Biochemist: The target is a bacterial cupin domain: MTVVRHADRRRTETPNAVMTTLASPTLGGSGHALWQVRMDPGAAGPEHRMTGEQLWTVVDGAATVEIEGDGPSELGPGDTVVLPAGRLRRIVADERAGLSALVTGPGDARAELSDGTDRGTPGWIA

The starting design is a 67-residue minibinder: GRPKTPAERRFEEAVTEAAILFMKGPLPAEEIRGLREHFRRDAPSPDPEAAAKIEAFLSRQLAEAER

In silico complex, binder last:
Amino acid sequence: MTVVRHADRRRTETPNAVMTTLASPTLGGSGHALWQVRMDPGAAGPEHRMTGEQLWTVVDGAATVEIEGDGPSELGPGDTVVLPAGRLRRIVADERAGLSALVTGPGDARAELSDGTDRGTPGWIA
Amino acid sequence: GRPKTPAERRFEEAVTEAAILFMKGPLPAEEIRGLREHFRRDAPSPDPEAAAKIEAFLSRQLAEAER
């Protein structure tokens, strides 16, 4: 059994989001990654795909999920979206409320940009 | 919304590029200084609030990198 203490959570920040890793391969030795996402109002992430499935549960605020092969979907608190591996997606936080979400997926998942560039495993997942 | 100006597009592209760099974790101080100069000189935001936000973000990252 491994406990990841609140004080040992890893914070990764980009211009558009703050990710707080709760568990991952390098934080607690888990094959699953679990992290929190916070996005300021109107922030938008890059368009990308992941090699693994992700589950996103909205804790507060709202978001629009834009994903290849489906129309955009709006999410509110308590909603969970299943993001399949291999499909391009973008997350856009609500213009007024922003987004707070809890996210999980495989700890070895890799990100690929829309132009095919492999960016490896994001720091909040690894 | 309205069509974006060339300056708005350049700024947004620069923000996206920076976000991609930070995806893997913190950057070295010299790379952060380069990004800050880029936003000041080559891709300034026409919106003062957006300009202040990216400047503050990069300045915080630089302070962390220099510890």

Where do they meet?

Structural biologist: All structures and binding changes here are computed predictions, not laboratory measurements. On the binder's first helix, Ala19 meets target Pro15, Ile20 meets Leu113 and Arg119, and Phe22 meets Thr14. Binder Met23 rests against target Pro122 and Trp124, with a backbone hydrogen bond to Gly123. From the third helix, Phe57 covers target Glu13 through Pro15, Ile54 touches Pro15, Lys53 pairs with Asp40, and Gln61 hydrogen-bonds to Glu13.

Biochemist: What is your verdict on mutating binder lysine 24 to aspartate?

Structural biologist: Favourable; predicted binding rises, and this mutant becomes the working design. On the first helix, lysine grazes target Arg119, Thr121 and Gly123, while aspartate grazes only the latter two. Removing a positive charge beside Arg119 probably helps. Binder Ile20 also gains a backbone hydrogen bond to that arginine, though binder Lys4 now approaches the target's like-charged Arg90.

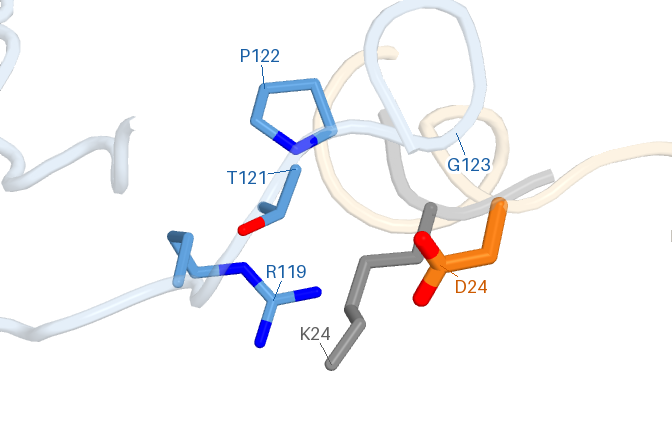
Lysine 24 (old, gray) to aspartate (new, orange), with target Arg119, Thr121, Pro122 and Gly123 in blue. Each close-up shows one of several predicted models, with close polar atoms joined by dashes; the text counts only contacts that most of the models share.

Biochemist: Does phenylalanine 57 to leucine improve, impair or maintain binding?

Structural biologist: It is predicted to impair it. Leucine still covers target Glu13, Thr14 and Pro15, but perhaps less well than a broad ring. Despite new first-helix contacts, binder Met23 loses target Pro122, and binder Gln61 loses its hydrogen bond.

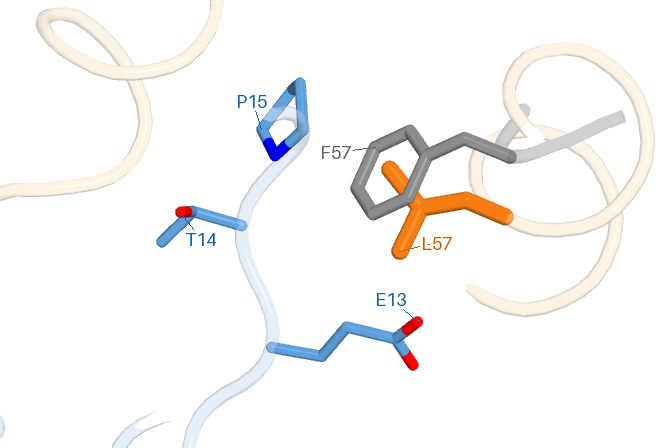
Phenylalanine 57 to leucine, with target Glu13, Thr14 and Pro15.

Biochemist: Should methionine 23 to glutamate be avoided?

Structural biologist: Yes, modelled binding drops. In the working design, methionine lies against target Arg119, Pro122 and Trp124. Glutamate keeps Trp124 and forms a salt bridge with Arg119, but that probably cannot repay the cost of putting a charge in largely nonpolar surroundings.

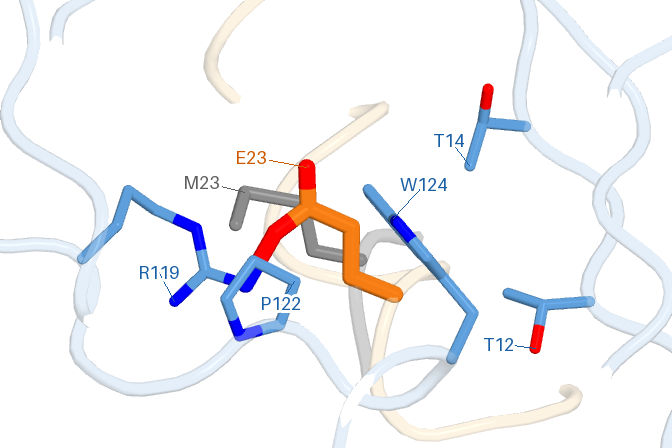
Methionine 23 to glutamate, with target Arg119, Pro122 and Trp124.

Biochemist: Give me a call on aspartate 24 to valine: keep, cut or indifferent?

Structural biologist: Indifferent; predicted binding is about level, so aspartate stays. Valine leans on target Arg119, replacing aspartate's faint contacts, while other contacts come and go. This suggests that being rid of lysine matters more here than carrying a negative charge.

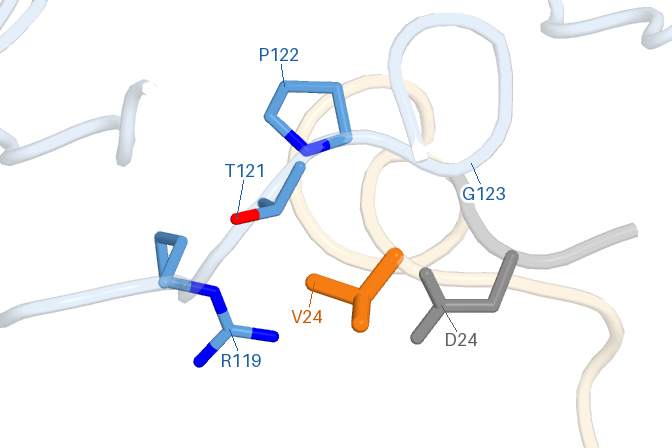
Aspartate 24 to valine, with target Arg119, Thr121 and Gly123.

Biochemist: Is alanine 18 to valine favourable or unfavourable?

Structural biologist: Unfavourable, by prediction. This first-helix alanine only brushes target Pro15, whereas valine sits firmly against it. The contacts don't explain the decline, although valine is generally a poorer helix former.

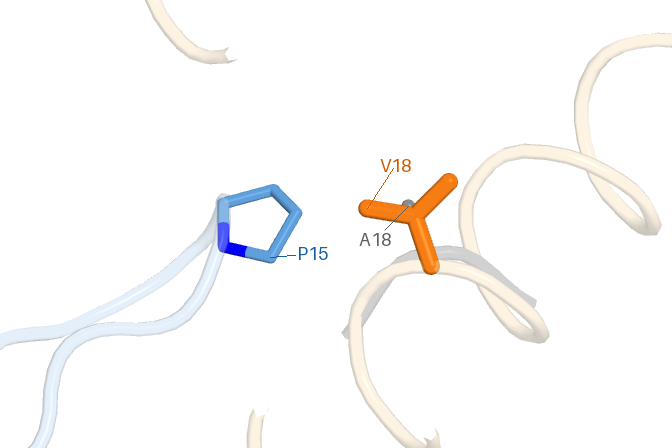
Alanine 18 to valine, with target Pro15.

Biochemist: How is binding affected by lysine 53 to threonine?

Structural biologist: Negatively, in the model. Lysine is just within reach of target Asp40 and Pro41 in the working design, while threonine makes no lasting contact. A short, neutral side chain presumably gives up the attraction to Asp40.

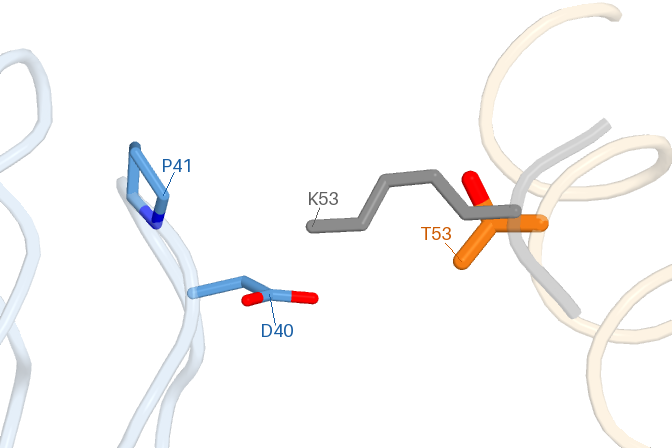
Lysine 53 to threonine, with target Asp40 and Pro41.

Biochemist: What verdict would you give phenylalanine 57 to histidine?

Structural biologist: Strongly unfavourable; predicted binding falls a long way. Histidine retains the contacts with target Glu13, Thr14 and Pro15 and adds a hydrogen bond to Glu13, though binder Gln61 loses its own. A smaller, more polar ring seems a poor cover for this surface.

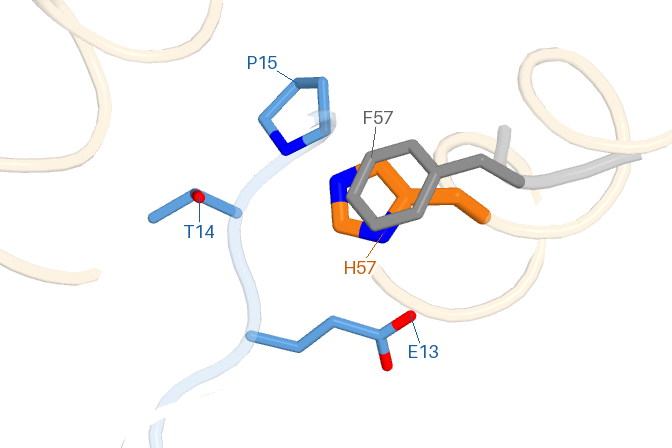
Phenylalanine 57 to histidine, with target Glu13, Thr14 and Pro15.

Biochemist: Would valine 15 to lysine improve, impair or maintain binding?

Structural biologist: It is expected to impair it. Either residue, on the first helix, merely skims target Pro15 and Asn16, and binder Lys4 no longer sits near target Arg90. Nothing in those contacts accounts for the loss.

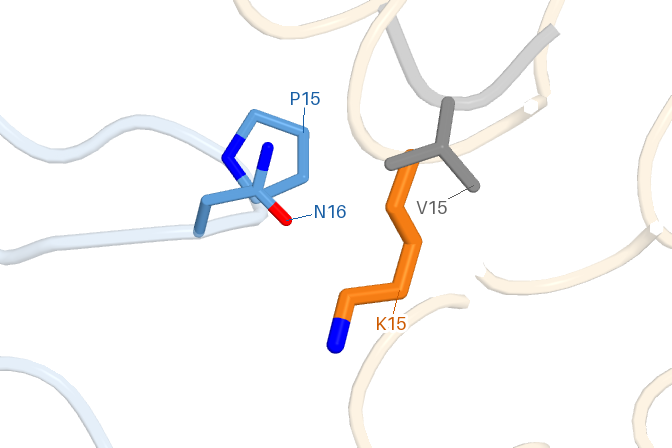
Valine 15 to lysine, with target Pro15 and Asn16.

Biochemist: Should alanine 19 to leucine be avoided?

Structural biologist: Not necessarily; it is predicted to be neutral, so alanine stays. In the working design, alanine lightly touches target Thr14, Pro15 and Asn16. Leucine presses against Thr14, Asn16 and Pro46, but the added contact brings no clear benefit.

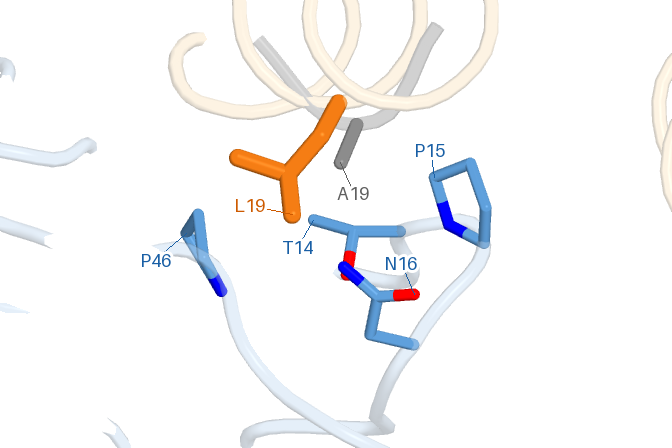
Alanine 19 to leucine, with target Thr14, Pro15, Asn16 and Pro46.

Biochemist: Keep, cut or indifferent on methionine 23 to phenylalanine?

Structural biologist: Cut; computed binding worsens. The mutant holds on to target Trp124 and the backbone bond to Gly123, but trades Arg119 and Pro122 for Pro46. This ring may fit the space less well than flexible methionine.

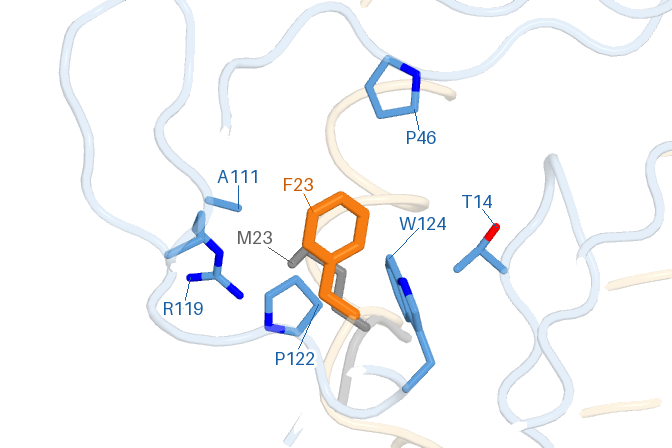
Methionine 23 to phenylalanine, with target Pro46, Arg119, Pro122 and Trp124.

Biochemist: Is methionine 23 to glutamine favourable or unfavourable?

Structural biologist: Unfavourable in the prediction. Glutamine preserves the contacts with target Gly123 and Trp124, but replaces packing against Arg119 and Pro122 with a hydrogen bond to the Arg119 backbone. Together with glutamate, it suggests that polar groups suit this spot poorly, even when they find partners.

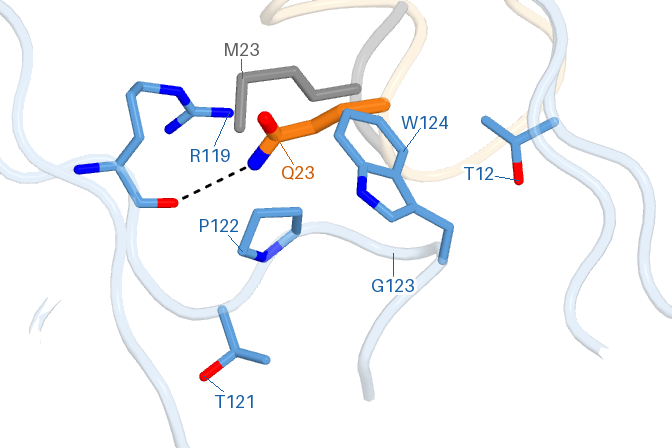
Methionine 23 to glutamine, with target Arg119, Pro122, Gly123 and Trp124.

Biochemist: How does lysine 4 to arginine affect binding?

Structural biologist: Hardly at all, as modelled, so lysine stays. This binder loop residue sits near target Arg90, while its replacement has no consistent target contact. That like-charge encounter apparently costs little.

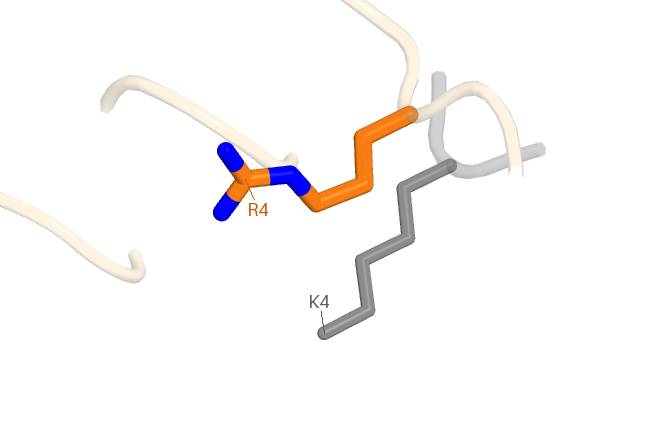
Lysine 4 to arginine, with no target residue close enough to draw.

Biochemist: Your verdict on glycine 25 to leucine?

Structural biologist: Unfavourable; predicted binding goes down. Leucine turns a glancing contact with target Thr12 into a solid one, but binder Met23 loses target Arg119 and Pro122, and binder Gln61 loses its hydrogen bond. Glycine may allow this binder loop a shape that leucine resists.

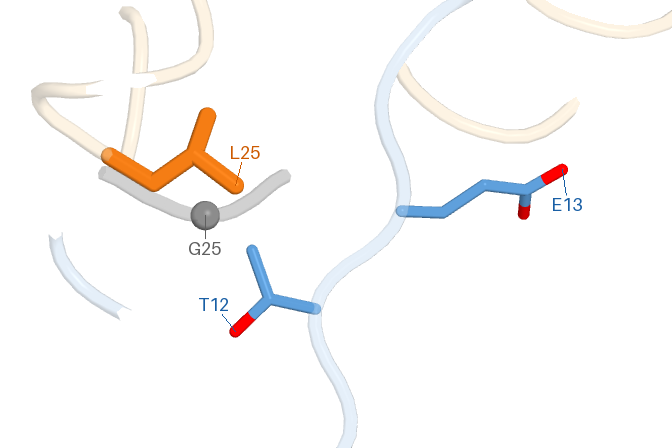
Glycine 25 to leucine, with target Thr12 and Glu13.

Biochemist: Estimate whether phenylalanine 22 to leucine improves, impairs or maintains binding.

Structural biologist: It likely impairs it, going by the model. Both side chains rest on target Thr14, but binder Met23 parts from target Pro122 and binder Gln61 from target Glu13. The ring may help seat the surrounding interface.

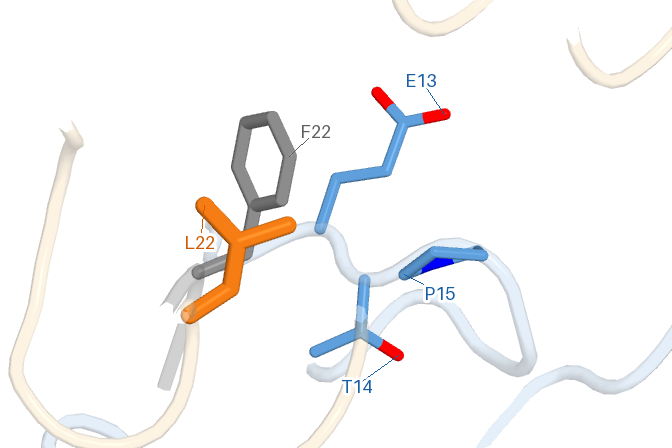
Phenylalanine 22 to leucine, with target Glu13, Thr14 and Pro15.

Biochemist: Should phenylalanine 22 to methionine be avoided?

Structural biologist: Yes, expected binding drops. Again the contact with target Thr14 survives while binder Met23 loses target Pro122. Being hydrophobic seems insufficient here, and the ring's flat shape probably matters.

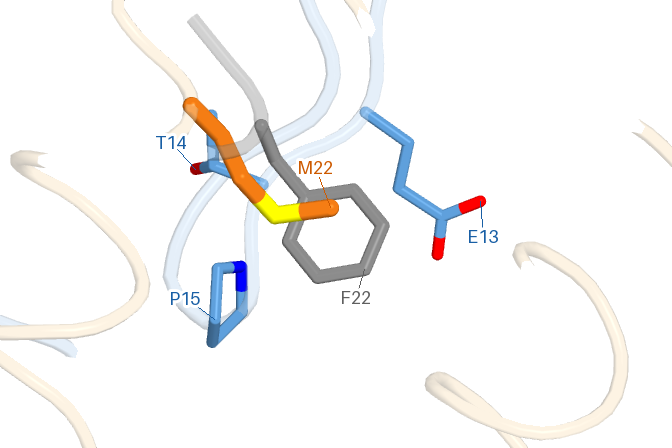
Phenylalanine 22 to methionine, with target Glu13, Thr14 and Pro15.

Biochemist: What is your call on alanine 19 to isoleucine?

Structural biologist: Keep; predicted binding improves, making this the working design. Where alanine makes only light contact, isoleucine nestles against target Thr14, Pro15, Asn16 and Pro46, although binder Ile20 loses its backbone hydrogen bond. Leucine lacks the firm Pro15 contact, so branching nearer the backbone may be the better fit.

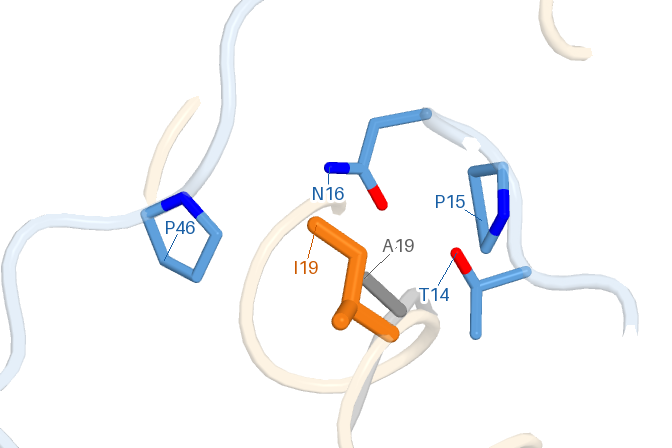
Alanine 19 to isoleucine, with target Thr14, Pro15, Asn16 and Pro46.

Biochemist: With Ile19 in the binder, is methionine 23 to phenylalanine favourable or unfavourable?

Structural biologist: Still unfavourable, as computed. This time phenylalanine retains methionine's contacts with target Pro122, Gly123 and Trp124 and adds Arg119. The contacts leave this unexplained, and losing Pro122 cannot be phenylalanine's whole problem.

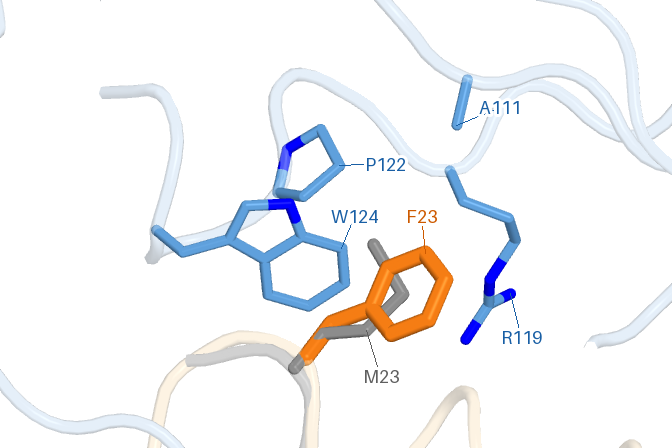
Methionine 23 to phenylalanine, with target Ala111, Arg119, Pro122 and Trp124.

Biochemist: How is binding affected by isoleucine 19 to proline?

Structural biologist: Very negatively, by prediction. Isoleucine sits among target Thr14, Pro15, Asn16 and Pro46, but the proline mutant cannot be placed reliably on the target. Proline lacks the backbone amide hydrogen that a helix needs, so it probably distorts the main binding helix.

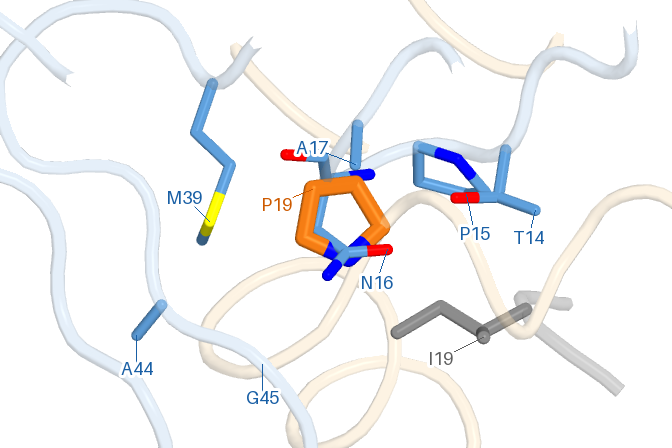
Isoleucine 19 to proline, overlaid on the working design's pose, with target Thr14, Pro15 and Asn16.

Biochemist: What verdict would you give methionine 23 to tryptophan?

Structural biologist: Favourable; predicted binding goes up, and the mutation is kept. Tryptophan retains target Trp124 and the backbone bond to Gly123, and reaches Pro46, His48, Ala111, Leu113 and Arg119. It gives up Pro122, and binder Ile19 loses target Thr14. The double ring plausibly fills a broad pocket that neither methionine nor phenylalanine spans.

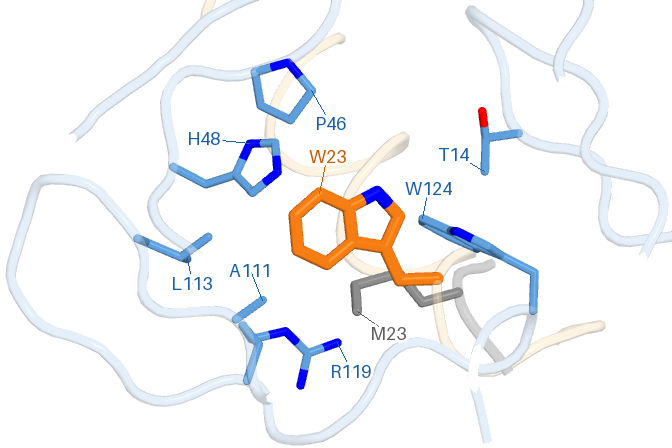
Methionine 23 to tryptophan, with target Pro46, His48, Ala111, Leu113, Arg119 and Trp124.

Biochemist: Which design ranks highest overall?

Structural biologist: The one combining lysine 24 to aspartate, alanine 19 to isoleucine and methionine 23 to tryptophan. Its predicted binding is far better than the starting design's, and its interface is modelled with confidence. Its sequence is: GRPKTPAERRFEEAVTEAIILFWDGPLPAEEIRGLREHFRRDAPSPDPEAAAKIEAFLSRQLAEAER

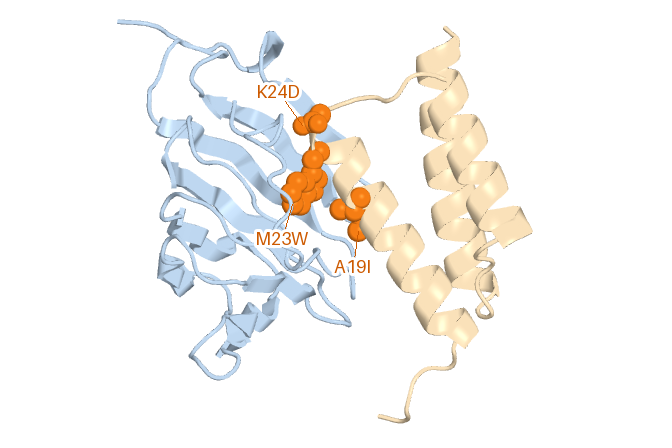
The whole final complex, with the target pale blue, the binder pale orange, and binder Ile19, Trp23 and Asp24 as orange spheres.

Biochemist: So what does this target want from a binder?

Structural biologist: The predictions favour a closely fitted hydrophobic face on the first helix. That means isoleucine at 19 against target Pro15, Asn16 and Pro46, phenylalanine at 22 on target Thr14, and tryptophan at 23 in the pocket beside target Trp124. Binder Ile20 adds packing, though no mutant tests it. On the third helix, phenylalanine is preferred at 57, covering target Glu13 through Pro15.

Around that core, the final model pairs binder Asp24, Lys53 and Arg60 with target Arg119, Asp40 and Glu13, respectively, although valine does about as well at 24.

The predictions disfavour lysine at binder positions 15 and 24, valine at 18, leucine at 25, threonine at 53, nonaromatic replacements at 22 and 57, and polar residues or phenylalanine at 23. They argue most strongly against proline at 19 and histidine at 57. An extra contact or hydrogen bond is no guarantee of better predicted binding, and the side chain's shape and polarity appear to count for more.